Our target is a gas vesicle protein from Streptomyces.

Here is its sequence: MYLIHAHLRAPTGASLPYDAARRALALARPEERIEHVSAHPLALPHPVLGFYVLADSLDTAEGRVAQVCLRLLRDCHELAGWVLHRAEAPLVAPLGQGLLGPRETSSERSGLRRK

And here is the minibinder we start from: GREERLREILREIAREFPGDRFLASIIQEAIWALEEGDEETIRFLKELLIERYGADNEMVRAVIEALDQ

Computed backbone of the complex, before any changes:
């Protein structure tokens, strides 16, 4: 499962509709495997929708989120003039301790750390 | 309160499990969901943590316990 943040740029003076996450989830197709959508209407610089996606890769998850967002922006009247700025995995503490230490050499990269 | 406990857990994860960015992201989402009063996301994240990591995982139990306060 991947978490993808869709950053949505508003027209001047507009706010994210309170039910934007519910509407996004309703527009997802079954094959897109969107399990949940969260909303962060006060996120800066742009409001965020958080998509939880069952996908085989990060690139697939990001592409599916972009497609759902394009449908949302076309079909929801309250989102007229909004633009998908970016859909990407969130950046969390990339400067955590030992970030360089757990870089994993080629031999360690055999993939035995995760299921 | 609950948010501060979750931030402590997030710092511990960054120290103990620096490669598990997904877990760190989930805890950050939980903090935001508490601040926003998003009960549906809180419920979803508890279920996700149990399904992905198991109910016996110490970090999962700590996060769920903090969310249930």
């Amino acid at each position: 499962m991947y978490l993808i943040h869709a950053h949505l740029r508003a027209p001047t003076g507009a706010s994210l509709p309170y039910d934007a996450a519910r509407r996004a989830l309703a527009l997802a197709r079954p094959e897109e495997r969107i399990e949940h959508v969260s909303a962060h209407p006060l996120a800066l610089p742009h409001p965020v929708l958080g998509f939880y996606v069952l996908a085989d890769s990060l690139d697939t998850a990001e592409g599916r989120v972009a497609q759902v967002c394009l449908r949302l922006l076309r079909d929801c009247h309250e989102l007229a003039g909004w633009v998908l700025h970016r859909a990407e995995a969130p950046l969390v503490a990339p400067l955590g301790q030992g970030l360089l230490g757990p870089r994993e050499t080629s031999s360690e990269r055999s993939g035995l750390r995760r299921k | 309160g609950r948010e501060e406990r979750l931030r402590e857990i997030l710092r511990e994860i960054a120290r103990e499990f620096p490669g598990d960015r997904f877990l760190a992201s989930i805890i950050q989402e939980a903090i935001w969901a508490l601040e926003e009063g998003d009960e549906e996301t809180i419920r979803f994240l508890k279920e996700l943590l149990i399904e992905r990591y198991g109910a016996d995982n110490e970090m999962v139990r700590a996060v769920i316990e903090a969310l249930d306060q």

Every structure we discuss is predicted, and every verdict on binding is computed from those structures rather than measured.

## Variant 1

We begin with three swaps in the binder: A14H, R21F and L48I. A14 has no steady partner, R21 grazes the target's V92, and L48 rests against its M1 and Y52.

Predicted binding hardly moves, so we keep the parent sequence. F21 now sits against V92, H14 finds no partner, and I48 keeps both of leucine's, although the binder shifts and gives up contacts elsewhere. Position 48 seems to accept a similar hydrophobic side chain.

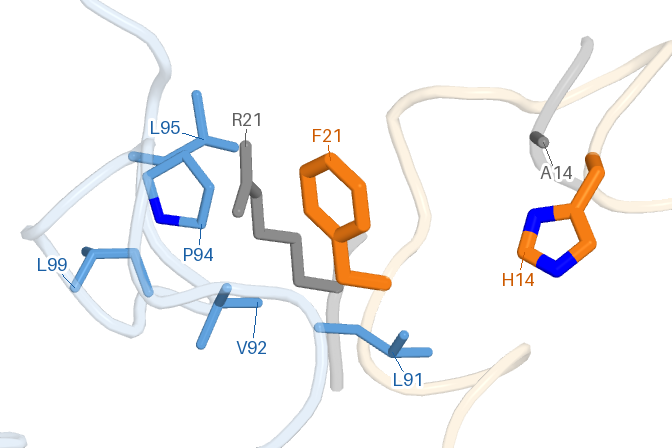
Here are R21F and A14H, old side chains in gray and new in orange, with target L91, V92, P94, L95 and L99 in blue. Only one of the repeated predictions is pictured each time, with dashes for its possible hydrogen bonds; the text follows the consensus of the predictions, so the two can differ.

## Variant 2

Next come E36D, F44A and L45V. E36, on the second helix, hydrogen-bonds to target H40. On the third helix, F44 covers target M1, E35, H36 and Y52, and L45 also leans on Y52.

Computed binding goes down. A44 retains only H36 and Y52, while D36 and V45 scarcely reach the target. All three side chains are shorter, so lost reach is a likely cause, though we cannot single one out.

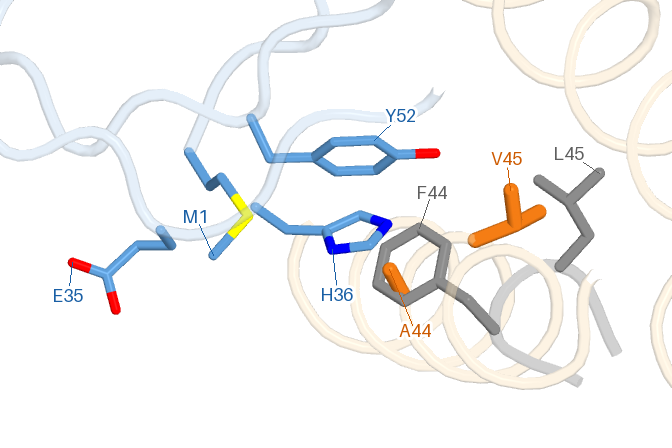
F44A and L45V appear with target M1, E35, H36 and Y52.

## Variant 3

Now consider E29N, E36Q and R52M. From the second helix, E29 lies against target L3 and hydrogen-bonds to target H5, S38, H40 and Y52. The binder's E36 also bonds to H40, and its R52 brushes target M1.

Predicted binding is much weaker. N29 bonds only to the histidines, Q36 turns to the backbone of target A39, and M52 has no steady contact. Asparagine, shorter and uncharged, probably cannot span the polar groups that glutamate links.

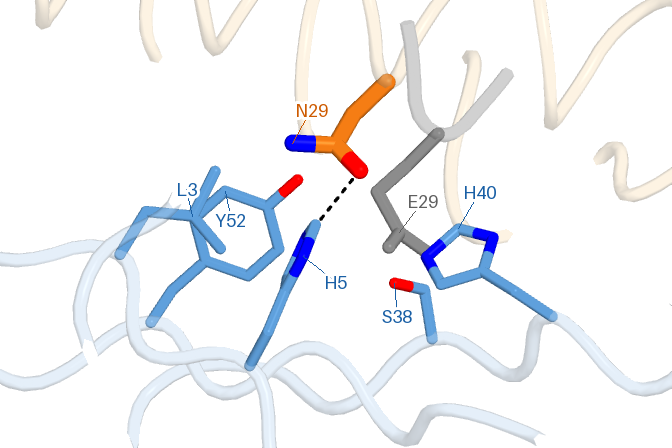
We see E29N among target L3, H5, S38, H40 and Y52.

## Variant 4

Here we have R15H, T41D and F44S. R15 makes no lasting contact. T41 hydrogen-bonds to target H36 and touches target S38, one helical turn from the broadly engaged F44.

The result is weaker predicted binding. D41 bonds to both H36 and S38, but S44 touches only H36, and the binder's E29 loses its bonds to target S38 and Y52. The added polar contact apparently cannot repay those losses.

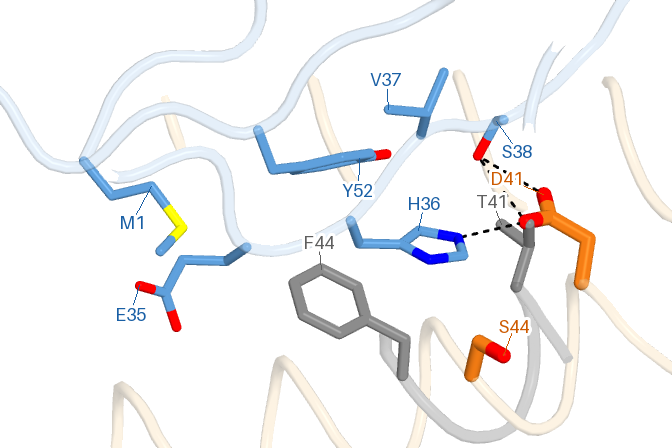
T41D and F44S are drawn with target M1, E35, H36, V37, S38 and Y52.

## Variant 5

Take G1S, R21G and E36N. G1 has no regular contact, R21 skims target V92, and E36 has its hydrogen bond to target H40.

Computed binding stays about level. Neither S1 nor G21 engages the target, and N36 bonds to the backbone of target A39. The link from position 36 to H40 therefore looks replaceable.

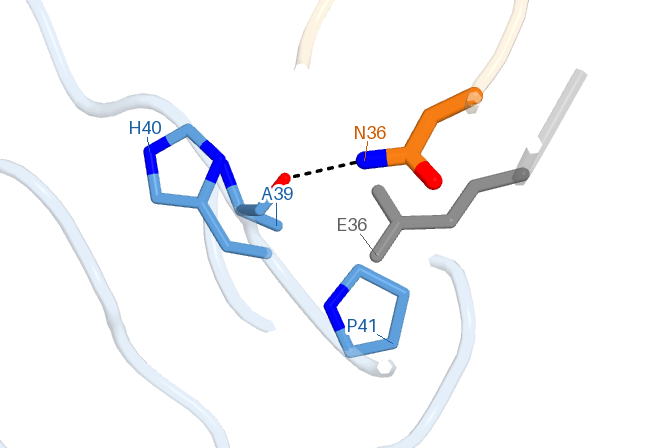
This view shows E36N beside target A39, H40 and P41.

## Variant 6

What about F22V, S25R and F44Y? F22 lies against target M1 and Y2, S25 lightly touches target L3, P90 and V92, and F44 occupies its patch beside target Y52.

There is little change in predicted binding. Y44 keeps all of phenylalanine's partners, suggesting that either aromatic ring serves. V22 leaves M1 and Y2, while R25 gains a hydrogen bond to target H5 and a salt bridge to target E88. Gain and loss may cancel.

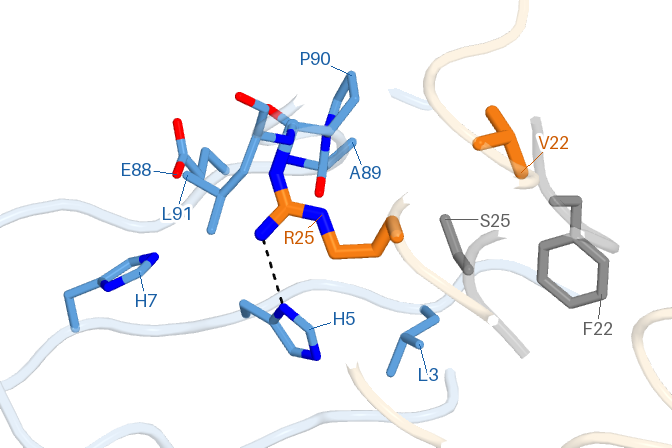
S25R and F22V appear with target L3, H5, H7, E88, A89, P90 and L91.

## Variant 7

R21A, W32T and E36N all fall on the second helix. R21 just reaches target V92, W32 lies against target H5 and H40, and E36 bonds to H40.

Predicted binding holds roughly steady. A21 still grazes V92, T32 keeps contact with H40, and N36 again finds the backbone of target A39. Tryptophan's bulk seems unnecessary here.

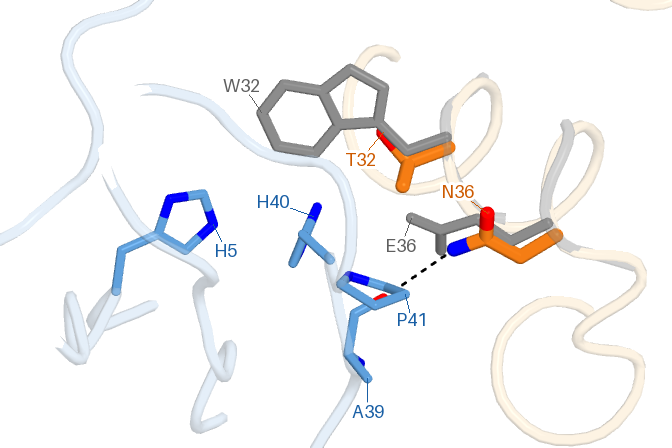
W32T and E36N are shown with target H5, A39, H40 and P41.

## Variant 8

On the third helix, we have E40L, F44A and R52I. The binder's E40 and R52 brush target H36 and M1 respectively, while F44 presses against both, along with target E35 and Y52.

Computed binding falls sharply. A44 loses M1 and E35, L40 remains marginal, and I52 has no steady partner. The missing ring probably matters, but the drop exceeds that of variant 2, which also carries F44A, so the accompanying swaps seem to count too.

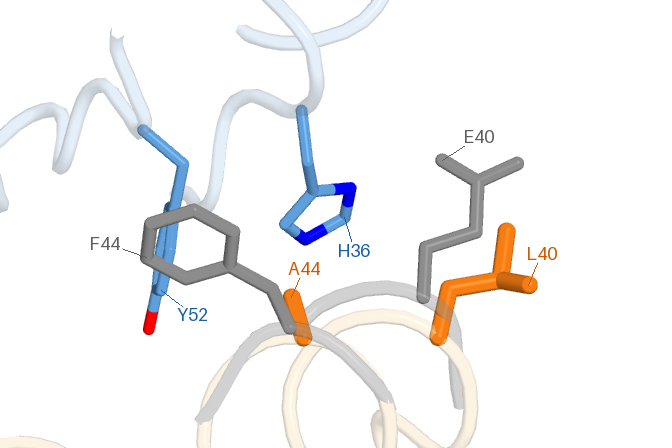
F44A and E40L appear with target H36 and Y52, the old binder overlaid on the new pose.

## Variant 9

Now take A14L, I26L and E36N. A14, on the first helix, has no stable contact, I26 rests on target Y52, and E36 bonds to target H40.

Computed binding goes up, and this becomes the parent sequence. L14 reaches target P94, L26 eases away from Y52, and N36 bonds to the backbone of target A39. Since E36N appears in two variants with no net change, leucine meeting the nonpolar proline ring is an appealing explanation, but we cannot separate it from I26L.

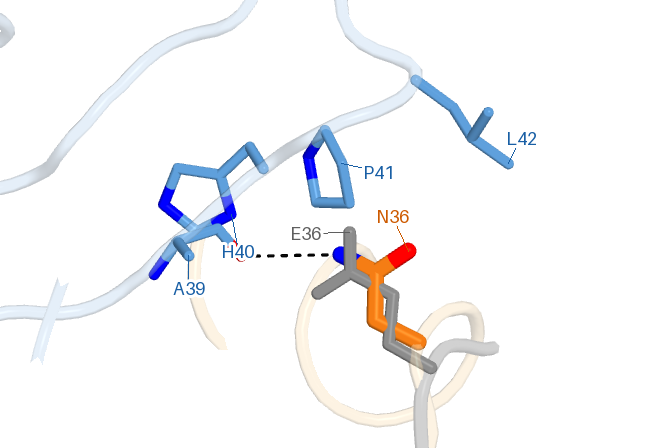
E36N is drawn beside target A39, H40, P41 and L42.

## Variant 10

The new parent sequence receives L14G, F22V and D38L. L14 touches target P94, F22 touches target Y2, and the loop residue D38 skims target S38 and A39.

Predicted binding is far weaker. Positions 14 and 22 both disengage, L38 stays peripheral, and the binder's E29 loses its bonds to target S38 and Y52. Glycine may also loosen the first helix. F22V is tolerated in variant 6, so any cost it carries seems to depend on its company.

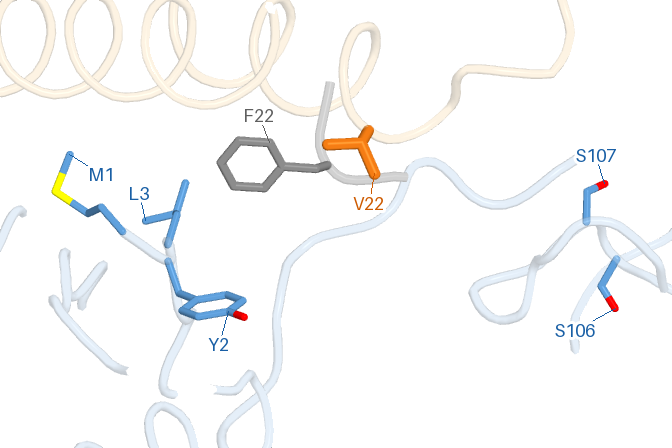
We see F22V with target M1, Y2, L3, S106 and S107.

## Variant 11

Consider L14K, E29I and L48F. L14 meets target P94, E29 bonds to target H5, S38, H40 and Y52, and L48 sits against target M1 and Y52.

This time computed binding drops steeply. The binder cannot be placed reliably, so we have no new contacts to read. Isoleucine's side chain cannot form glutamate's hydrogen bonds, which is one plausible cause among three changes.

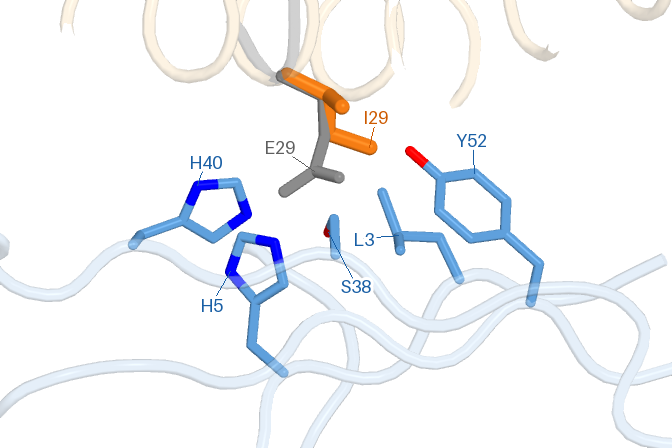
E29I is overlaid on the parent's pose, with target L3, H5, S38, H40 and Y52.

## Variant 12

The swaps here are L26K, E40L and F44V. L26 and E40 make glancing contact with target Y52 and H36 respectively, and F44 lies firmly against both.

We get much weaker predicted binding, with no trustworthy arrangement of the complex. Valine probably covers too little of the aromatic ring's patch, and lysine may bring charge into a nonpolar spot, but contacts cannot confirm either idea.

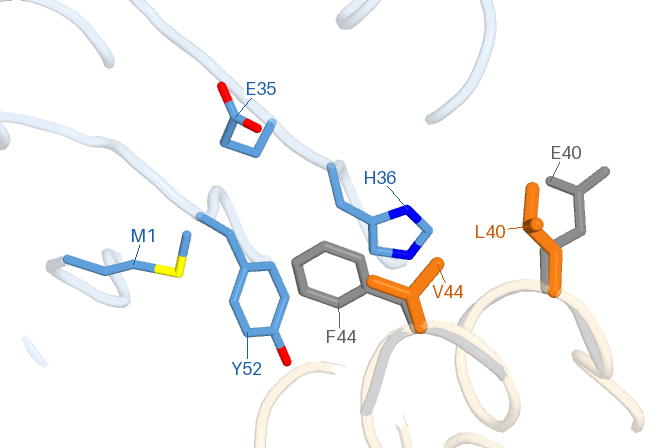
F44V and E40L are placed on the parent's pose, with target M1, E35, H36 and Y52.

## Variant 13

E29N, F44Q and L45F change three residues that converge on target Y52. E29 hydrogen-bonds to it, while F44 and L45 nestle against it.

Computed binding goes down a long way, and the binder's position is uncertain. A reasonable guess is that disturbing the polar network and the neighboring hydrophobic patch together leaves little to hold it.

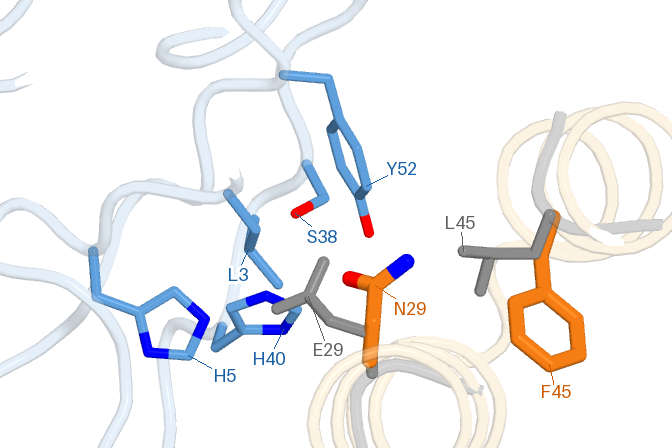
E29N and L45F are superimposed on the parent's pose, with target L3, H5, S38, H40 and Y52.

## Variant 14

Next are R15K, E29Q and D38N. R15 has no steady partner, E29 makes its cluster of hydrogen bonds, and D38 grazes target S38 and A39.

Predicted binding weakens greatly. Q29 keeps target L3, H5 and H40 but loses S38 and Y52. K15 and N38 make no lasting contact, and the binder's N36 lets go of A39. Glutamine has about glutamate's reach, so the carboxylate itself probably matters, offering a negative charge and two oxygens that accept hydrogen bonds.

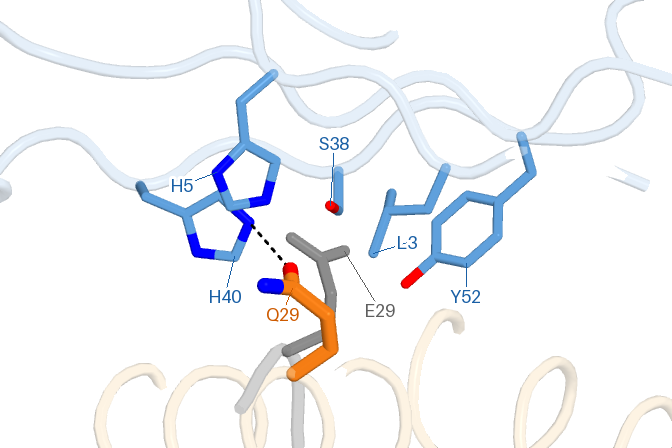
E29Q is shown among target L3, H5, S38, H40 and Y52.

## Variant 15

Now we have G19K, L45F and L48D. G19 sits in a loop without a regular target contact. L45 and L48 both lean on target Y52, and L48 also meets target M1.

A large fall in computed binding follows. The binder adopts a different pose, with D48 bonding to the backbone of target L3, F45 only brushing Y52, and K19 unengaged. A charge at position 48 likely suits the methionine and tyrosine surface poorly, though the other swaps may contribute.

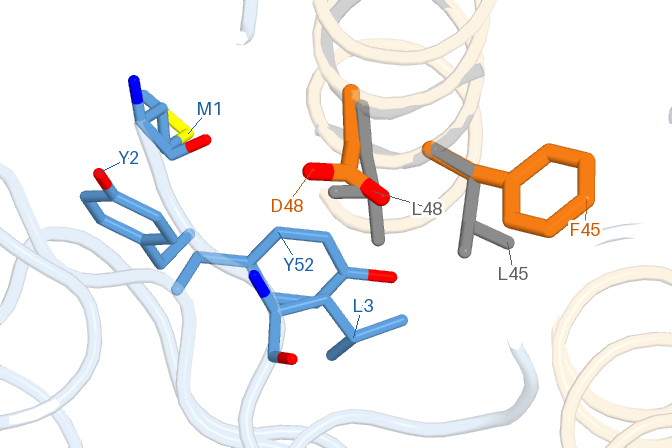
L48D and L45F appear with target M1, Y2, L3 and Y52, the old binder overlaid on the new pose.

## Variant 16

Take R5Q, R21K and W32Q. R5 has no stable contact, R21 skims target L91, V92, L100 and G101, and W32 rests against target H5 and H40.

Computed binding is essentially unchanged, and the parent sequence stays. Q5 remains unengaged, K21 grazes V92, and Q32 touches H40 and L100. Again, a smaller polar residue seems able to stand in for tryptophan.

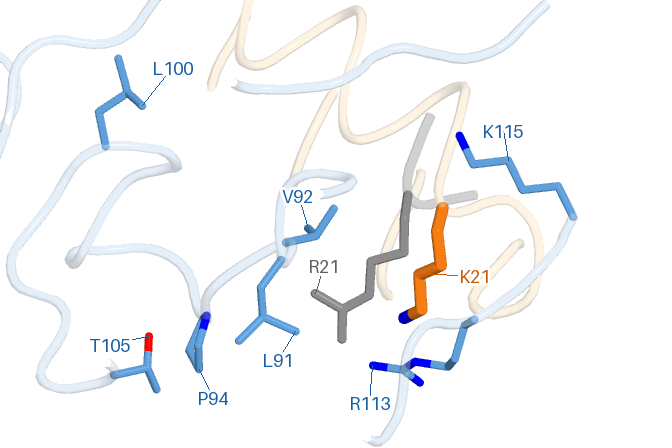
R21K is drawn with target L91, V92, P94, L100, T105, R113 and K115.

## Variant 17

Here come R5Q, W32E and I42K. Neither R5 nor I42 steadily touches the target, while W32 lies against its H5 and H40.

Predicted binding is stronger, and we carry all three swaps forward. E32 hydrogen-bonds to H40, Q5 and K42 stay unengaged, and N36 loses its bond to target A39. Variant 16 shares R5Q and shows no gain, so a carboxylate beside histidine is a likely contributor, although I42K could help indirectly.

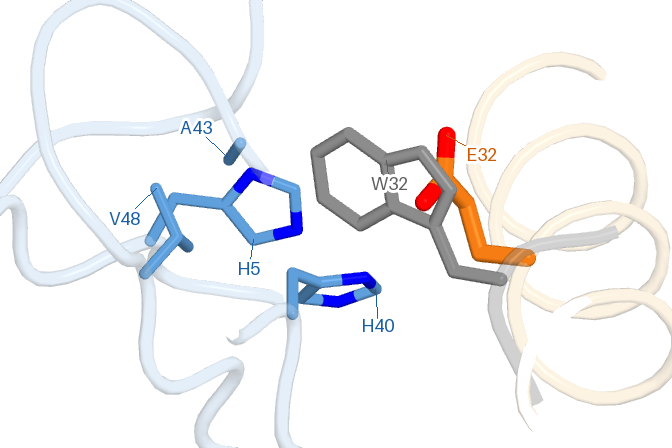
We see W32E with target H5, H40, A43 and V48.

## What the predictions favor

Variant 17 is the best design overall, with stronger predicted binding than the start and a confidently modelled interface. It carries R5Q, A14L, I26L, W32E, E36N and I42K.

Here is its sequence: GREEQLREILREILREFPGDRFLASLIQEAIEALENGDEETKRFLKELLIERYGADNEMVRAVIEALDQ

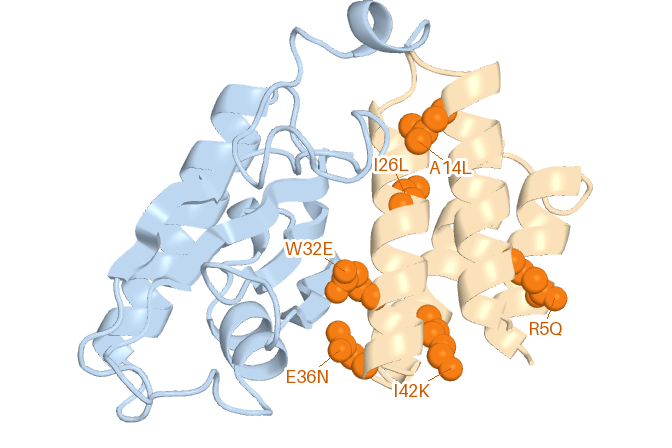
The whole complex shows the target in pale blue and the binder in pale orange, with side chains that differ from the start as orange spheres.

So what does this target want? Because the swaps come in threes, we rely on recurring patterns. Above all, the predictions favor glutamate at binder position 29, bonding to target H5, S38, H40 and Y52. Beside it they favor an aromatic ring at 44, phenylalanine or tyrosine, over target M1, E35, H36 and Y52. Leucine at 45 and leucine or isoleucine at 48 complete that patch, while the binder's T41 bonds to target H36 and its F22 covers target M1 and Y2.

More tentatively, they favor leucine at 14, against target V92 and P94, and glutamate at 32, beside target H40. Binder positions 21 and 36 look more forgiving.

They argue against replacing E29, even with glutamine, against losing the ring at 44, and against phenylalanine at 45, aspartate at 48, or glycine or lysine at 14. Every variant with one of those swaps has weaker predicted binding.